Sequence changes in a nanobody against the ribosomal protein bS6

The target is the small ribosomal subunit protein bS6 from Bacillota.

Target sequence, bS6: MKKYEVLYILANNLDEAAKEAQIAKYEAIVTNAGGEVTTTKWGVKKLAYPINFKSEGYYVLTEFTANADLPLEIERQMRIAKDEVLRFMIVAKD

Starting nanobody sequence: QVQLVETGGGLVQAGGSLRLSCVASGGTFRIYSMGWFRQAPGKERDFVAGILWSGGSTYYQDSVKGRFTISRDNAKNTVYLQMNSLKPEDTAVYYCKALFSDSSNPNVRTSVWGRGTLVTVSS

Modelled complex:
């Protein structure tokens, strides 16, 4: 397994339950594949530029271990959740 | 420090049933999900079933759907695996896994493994 991180930004107008549901979904993809996760909720931050007419977002960092196809599945799920996930970036770590 | 302890493993004949339990304990913590994995000799540890602590959404490996049922008791910090119609290929060490946060640092959550319980299914 290799190490990855995903930094993603949730729409800040989501309530707490909706934010948790998004976080839990991506964590489950990793944990169900046997990967290790560490999720750090950074909270509300200003965006460097507006996304979907929003100037703030809720930042979440998830560091994880996975086989190489799993980051593609996470990306696919985040693209489907376009109303909830404003932006994401997955980086392979050495 | 959170520890997971699995119980309920043993020897059972094919077609039989077992119920595994996994109890999380150690300090003050919040659980976000729990699940079961298994490892047969010489094989990698494979996902069996998982459950989200809030809402109770469940996940199953295809090979166990309809035979195994995951459930939880939130008050006891316990996850269960009811295993029915057992087959010799279900023989493995079964591991519990949890995603949790320490209550003193609720913004950071991470995973932990149990020590495993052996399930042997004879033909």
């Amino acid at each position: 397994m290799k190490k990855y991180e995903v930094l993603y930004i949730l729409a800040n107008n989501l309530d707490e339950a909706a934010k948790e549901a998004q976080i839990a979904k991506y964590e489950a993809i990793v944990t169900n594949a046997g990967g290790e996760v560490t999720t750090t909720k950074w909270g509300v931050k200003k965006l460097a530029y507006p996304i979907n007419f929003k100037s703030e977002g809720y930042y979440v960092l998830t560091e994880f271990t996975a086989n190489a196809d799993l980051p593609l599945e996470i990306e696919r799920q985040m693209r489907i959740a376009k109303d909830e996930v404003l932006r994401f970036m997955i980086v392979a770590k050495d | 420090q959170v520890q997971l302890v699995e119980t309920g493993g043993g020897l059972v004949q094919a077609g039989g049933s077992l119920r595994l339990s996994c109890v999380a304990s150690g300090g003050t913590f919040r659980i976000y999900s729990m699940g079961w994995f298994r490892q047969a000799p010489g094989k990698e540890r494979d996902f069996v079933a998982g459950i989200l602590w809030s809402g109770g959404s469940t996940y199953y490996q295809d090979s166990v759907k309809g035979r195994f049922t995951i459930s939880r008791d939130n008050a006891k910090n316990t996850v269960y695996l009811q295993m029915n119609s057992l087959k010799p290929e279900d023989t493995a060490v079964y591991y519990c896994k949890a995603l949790f946060s320490d209550s003193s640092n609720p913004n950071v959550r991470t995973s932990v493994w149990g020590r495993g319980t052996l399930v042997t299914v004879s033909s």

Both the structures and the binding effects described here are computed, not measured: a model generated each interface, and the predictions came from scoring it.

Trial 1 combined V108T/R109L in the binder's CDR3 (residues are counted sequentially along each chain). With these substitutions, the binder was expected to bind far less tightly. In the starting design, V108 rested against the target's T40, while R109 formed a salt bridge with the target's E20 and E27, lay against I23 and shared a backbone-to-backbone hydrogen bond with T39. The variant had no reliably predicted pose. Leucine cannot replace arginine's charge beside two glutamates, which is a likely reason, though V108T may have contributed. The starting design remained the current lead.

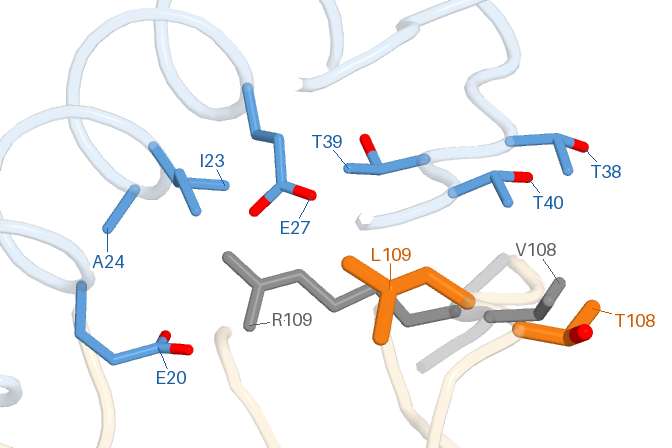
Close-up of R109L and V108T laid onto the earlier design's pose, with the old side chains in gray, the new ones in orange and target residues, including E20, E27 and T40, in blue. These views use one predicted model apiece and draw its polar contacts as dashes; the text counts only contacts that most of the models share.

Trial 2 combined Y59Q/K97L/R109W, one substitution in CDR2 and two in CDR3. Together they left the binder a much weaker one, by prediction. Y59 had covered the target's A28, K97 had hydrogen-bonded to the backbone of G35, and R109 had held E20 and E27. No dependable pose emerged for the variant. Two positive charges were gone at once, which probably hurt next to an acidic patch, but the three changes cannot be separated. The lead was unchanged.

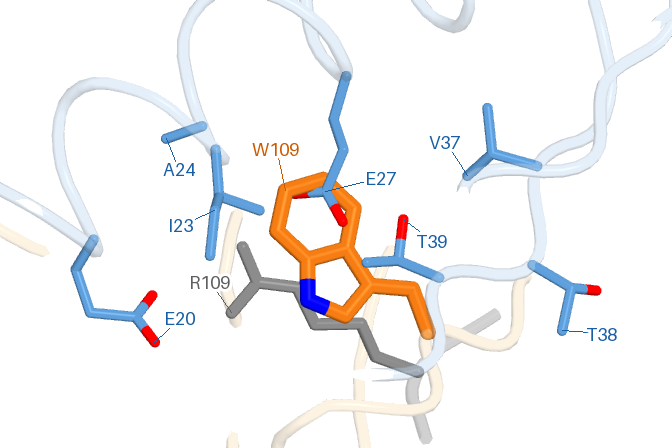
Close-up of R109W laid onto the earlier design's pose, with target residues including E20, I23, E27 and T39.

Trial 3 combined L99R/N107Y/S111T, all in CDR3. Introduced into the binder, they gave a predicted affinity that was severely compromised. L99 had sat against the target's E27 and V37, N107 had paired backbone to backbone with K41, and S111 had hydrogen-bonded to E36. The model could not place the variant with confidence. A charged arginine is a poor match for the greasy side of V37, which may be part of the reason. The starting design stayed in front.

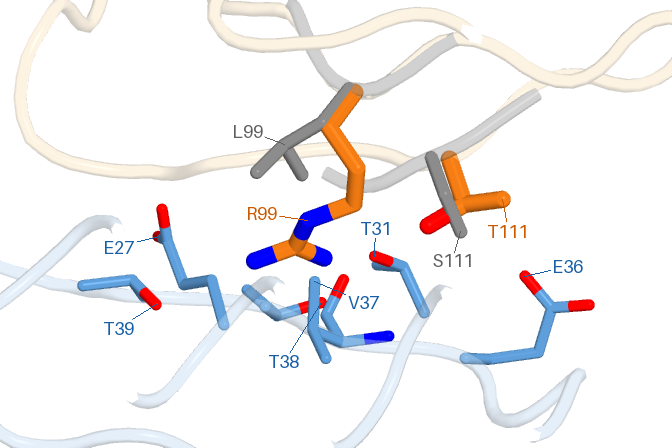
Close-up of L99R and S111T laid onto the earlier design's pose, with target residues including E27, E36 and V37.

Trial 4 combined S33Y/K97R/S111D, the first in CDR1 and the others in CDR3. With them, the binder was expected to bind more tightly. S33 had made no steady contact, whereas Y33 lay against the target's T31 and hydrogen-bonded to N32. R97 kept the hydrogen bond to the backbone of G35 and added T31, while D111 exchanged the bond to E36 for one to the backbone of V37. Two framework contacts, F37 with G34 and a W113 hydrogen bond to E36, disappeared. The large, polar tyrosine plausibly helped by filling space that serine left empty, although the trial does not isolate it. This triple variant became the current lead.

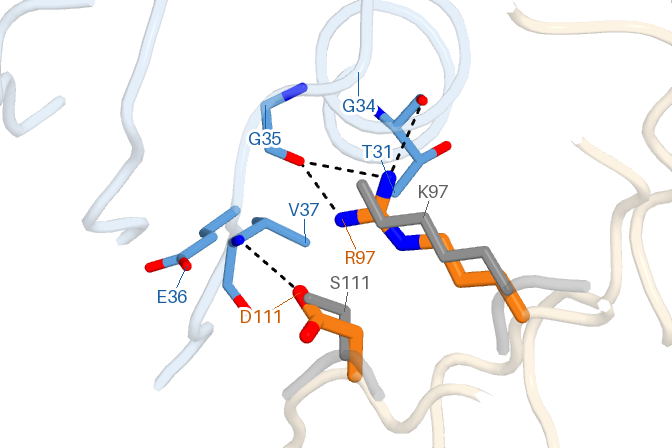
Close-up of K97R and S111D, with target residues T31, G34, G35, E36 and V37.

Trial 5 combined L52M in CDR2 with R109K in CDR3. The pair left the binder a far weaker one, according to the prediction. L52 had been in contact with the target's A24, and R109 had bridged E20 and E27 despite lying close to the like-charged K41. The variant lost its confident pose. Lysine keeps the positive charge but has a smaller charged group, so it may not serve two glutamates as well. L52M could also have played a part. The lead from trial 4 was kept.

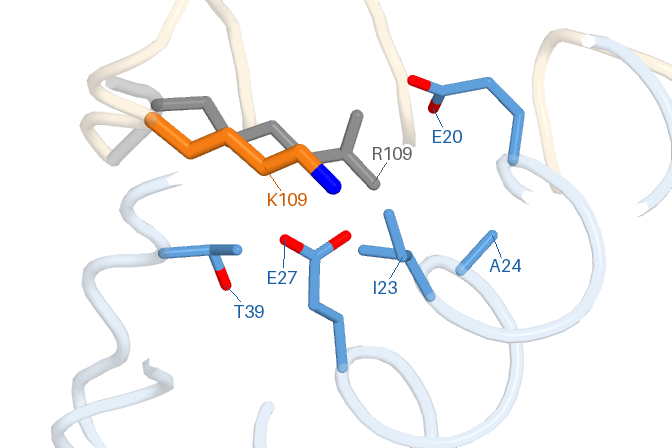
Close-up of R109K laid onto the earlier design's pose, with target residues E20, I23, A24, E27 and T39.

Trial 6 combined R97K/R109Y/D111T in CDR3. Introduced into the lead, these substitutions gave a predicted affinity that was severely compromised. R97 had reached T31 and the backbone of G35, R109 had formed its salt bridge with E20 and E27, and D111 had bonded to the backbone of V37. Again no trustworthy pose was found. Tyrosine carries no charge to answer the two glutamates, a probable contributor, but the trial does not single out any one change. The trial 4 design was retained.

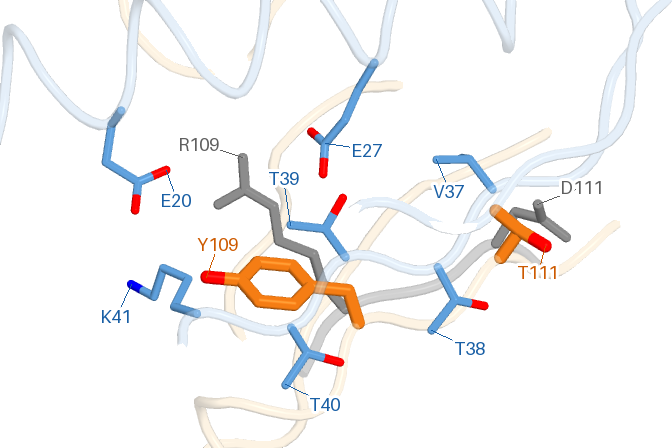
Close-up of R109Y and D111T laid onto the earlier design's pose, with target residues including E20, E27, V37 and T39.

Trial 7 combined R30H in CDR1 with Y59W in CDR2. With both, the binder was expected to bind about as tightly as before. R30 had made only faint contact with the target's E16 and E20, and H30 made none that was steady. W59 covered A28 and N32 just as Y59 had. One broad aromatic ring replaced another, which fits the flat result. With no gain, the lead stayed as it was.

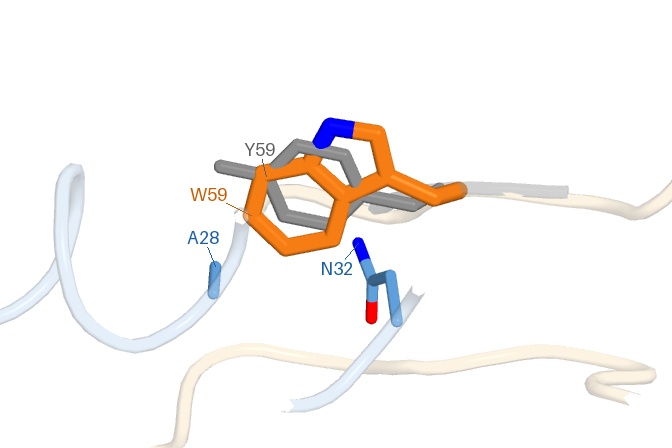
Close-up of Y59W, with target residues A28 and N32.

Trial 8 combined G55D in CDR2 with R97K in CDR3. The pair left the binder a stronger one, by prediction. Neither G55 nor D55 touched the target steadily. K97 still lay against T31 and hydrogen-bonded to the backbone of G35, but no longer bonded to the backbone of T31. Elsewhere, D111 came into contact with E36, another acidic residue. These modest shifts do not explain the improvement, and the two substitutions were not tested apart. The double variant became the current lead.

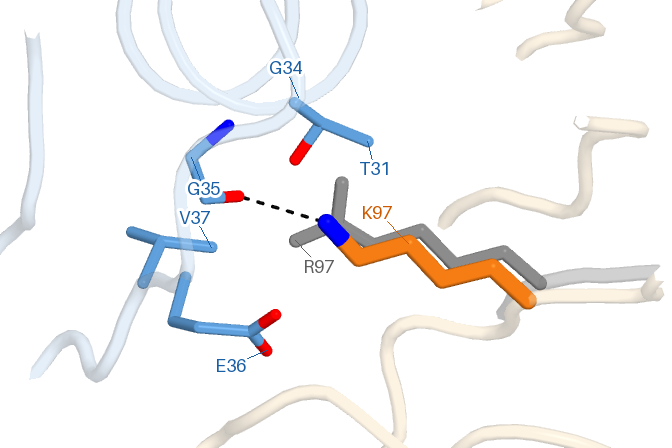
Close-up of R97K, with target residues T31, G34, G35, E36 and V37.

Trial 9 tested Y33T in CDR1 alone. Introduced into the lead, it gave an affinity that was predicted to be compromised. Y33 had rested on the target's T31 and hydrogen-bonded to N32, and T33 did neither steadily. Contacts from Y59 to A28 and from K97 to T31 were lost as well, while W113 gained one with E36. Threonine is probably too short to cover this spot, and here no other substitution clouds the result. Y33 was kept in the lead.

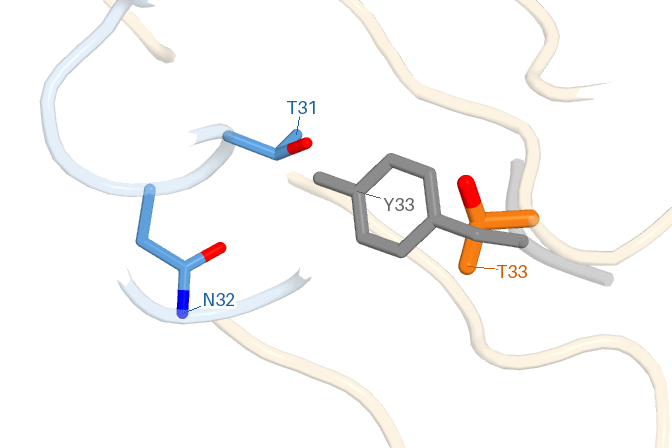
Close-up of Y33T, with target residues T31 and N32.

Trial 10 combined Y32F in CDR1 with V108P/T110S in CDR3. With all three, the binder was expected to bind far less tightly. F32 touched the target's E20 only lightly where Y32 had made firm contact. P108 moved from T40 to T38, and S110 lost the hydrogen bonds that T110 had made to T38 and to the backbone of V37. N107 gave up its backbone pairing with K41 and met T40 instead. Proline stiffens a backbone, so it may have disturbed this loop, but the trial cannot assign the loss. The lead did not change.

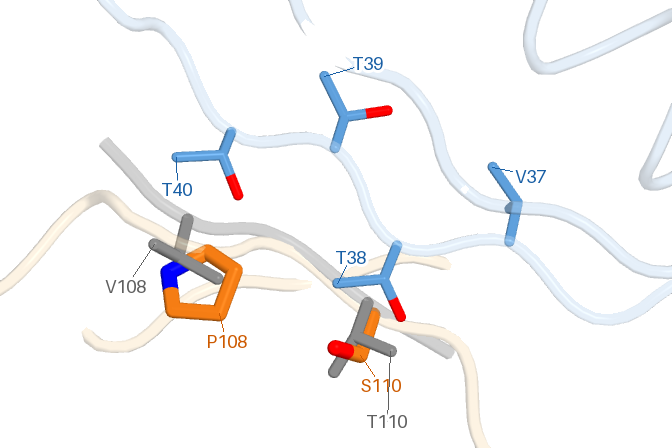
Close-up of V108P and T110S, with target residues V37, T38, T39 and T40.

Trial 11 combined V108P/R109L in CDR3. The pair left the binder a far weaker one, as predicted by the model. V108 had covered the target's T40, and R109 had joined its salt bridge to E20 and E27 with the backbone pairing to T39. No confident arrangement was recovered. The missing positive charge is again a reasonable suspect, with proline a possible accomplice. The trial 8 design remained in the lead.

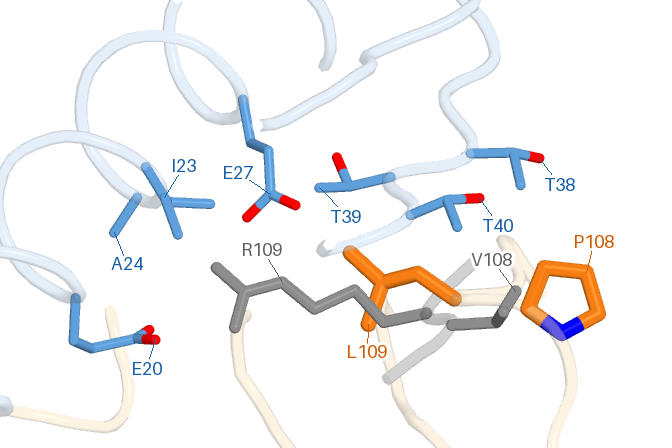
Close-up of R109L and V108P laid onto the earlier design's pose, with target residues including E20, E27, T39 and T40.

Trial 12 combined L52V in CDR2 with T110K in CDR3. Introduced into the lead, the two gave a predicted affinity that was largely conserved. V52 only grazed the target's A24 and A28, where L52 had sat firmly on A24. K110 lost both of T110's hydrogen bonds, to T38 and to the backbone of V37. The contacts alone would suggest a loss, so they do not explain this result. Neither substitution was carried forward.

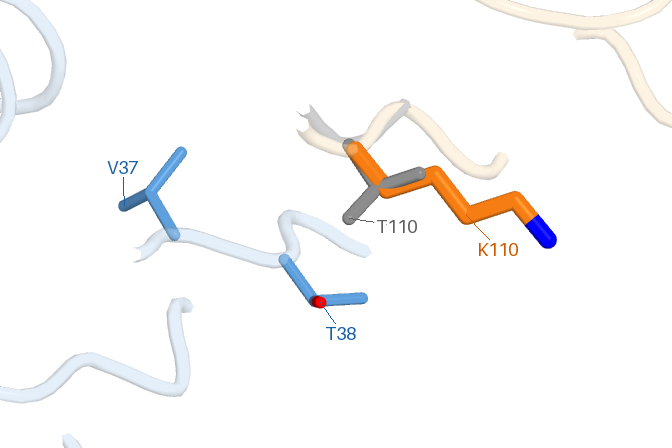
Close-up of T110K, with target residues V37 and T38.

Trial 13 tested L99I in CDR3 alone. With it, the binder was expected to bind more tightly. L99 had lain against the target's E27 and V37, and I99 held both while adding T31. Nearby, K97 gained a hydrogen bond to T31 in place of its looser contact there. Isoleucine is as greasy as leucine but branched differently, which may suit this pocket slightly better. This variant became the current lead.

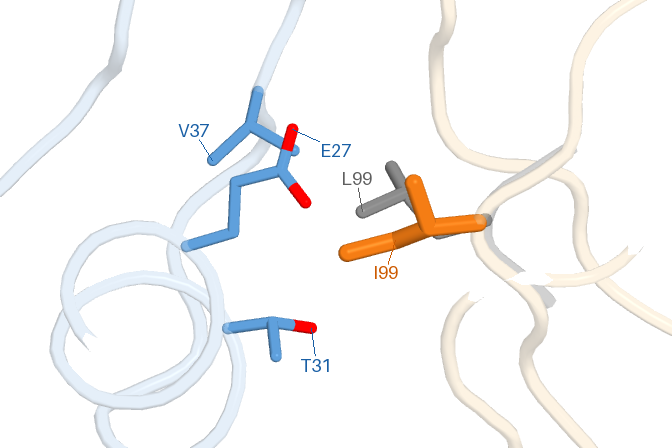
Close-up of L99I, with target residues E27, T31 and V37.

Trial 14 combined Y33A in CDR1 with P106R in CDR3. The pair left the binder a far weaker one, by prediction. Y33 had covered T31 and bonded to N32 on the target, while P106 had only brushed K41. The variant had no pose the model trusted. Alanine removes the whole aromatic ring, and R106 would bring a positive charge towards the target's lysine. Either could have contributed. The trial 13 design stayed the lead.

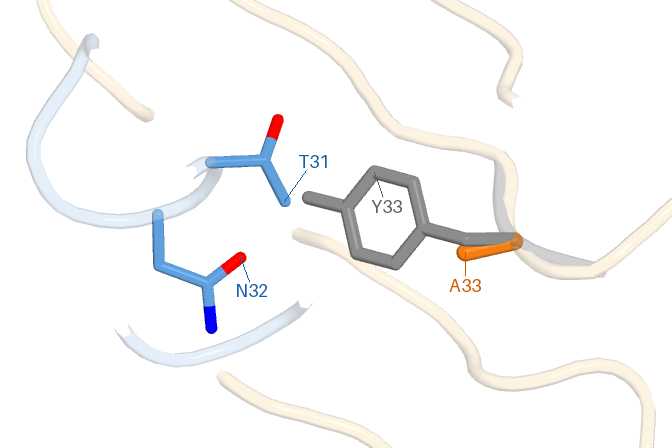
Close-up of Y33A laid onto the earlier design's pose, with target residues T31 and N32.

Trial 15 combined Y33N in CDR1 with V108A in CDR3. Introduced into the lead, they gave a predicted affinity that was severely compromised. Y33's contacts with T31 and N32 and V108's contact with T40 were both put at risk, and the pose was no longer dependable. Both new side chains are smaller than the old ones, so lost coverage is a plausible cause, shared in unknown proportion. The lead was unchanged.

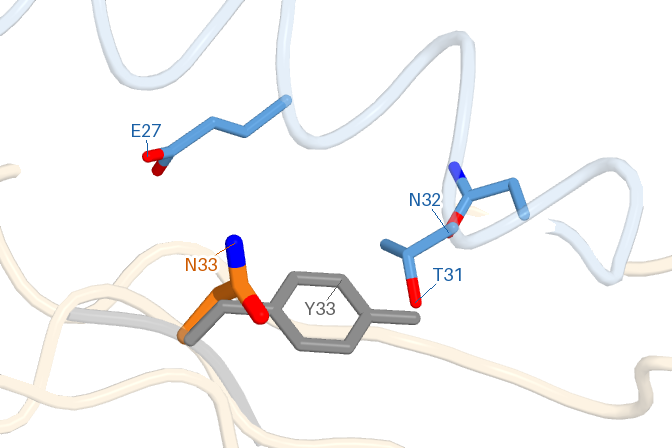
Close-up of Y33N laid onto the earlier design's pose, with target residues E27, T31 and N32.

Trial 16 combined K97L/T110I in CDR3. With both, the binder was expected to bind far less tightly. K97 had hydrogen-bonded to the target's T31 and to the backbone of G35, and T110 to T38 and the backbone of V37. The variant could not be placed reliably. Neither leucine nor isoleucine has a side chain able to hydrogen-bond, which probably cost the binder here. The design from trial 13 was kept.

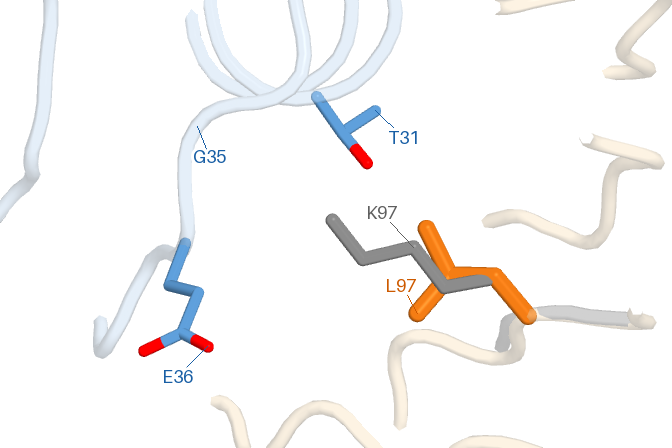
Close-up of K97L laid onto the earlier design's pose, with target residues T31, G35 and E36.

The best design overall was therefore the one from trial 13. It differs from the start by S33Y, G55D, L99I and S111D, has its original lysine back at position 97, and is predicted to bind far more strongly than the starting nanobody.

Final nanobody sequence: QVQLVETGGGLVQAGGSLRLSCVASGGTFRIYYMGWFRQAPGKERDFVAGILWSDGSTYYQDSVKGRFTISRDNAKNTVYLQMNSLKPEDTAVYYCKAIFSDSSNPNVRTDVWGRGTLVTVSS

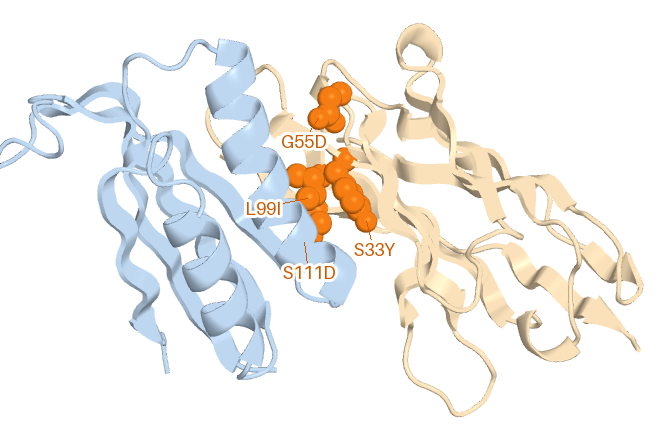
The whole final complex, with the target in pale blue, the binder in pale orange and the side chains that differ from the start as orange spheres.

The predictions favor a binder that meets bS6 mainly through CDR3, with help from CDR1 and CDR2. At position 109 they favor arginine, facing the target's E20 and E27. Leucine, tryptophan, tyrosine and even lysine all appeared in much weaker variants, though always alongside other changes. At position 33 they favor tyrosine over T31 and N32: threonine alone weakened the binder, and alanine and asparagine appeared in variants that fared worse still.

Position 99 calls for a greasy side chain against V37, with isoleucine modestly preferred to leucine, and arginine is best avoided. Position 97 wants a positively charged side chain near T31 and G35. Lysine and arginine both appeared in improved designs, while leucine appeared only in failing combinations. Aspartate at 111 came in with an improvement and stayed, but its own share is unproven, as is that of D55, which touches nothing steadily.

Position 59 suits a broad aromatic ring over A28, either tyrosine or tryptophan. Valine at 108 is the safest choice against T40, since threonine, proline and alanine all came with large losses, none of them isolated. Position 110 is less clear: lysine was tolerated despite losing the hydrogen bonds, whereas serine and isoleucine appeared in much weaker combinations. In general, the predictions advise against removing positive charge near E20 and E27, or shrinking the side chain that covers T31 and N32.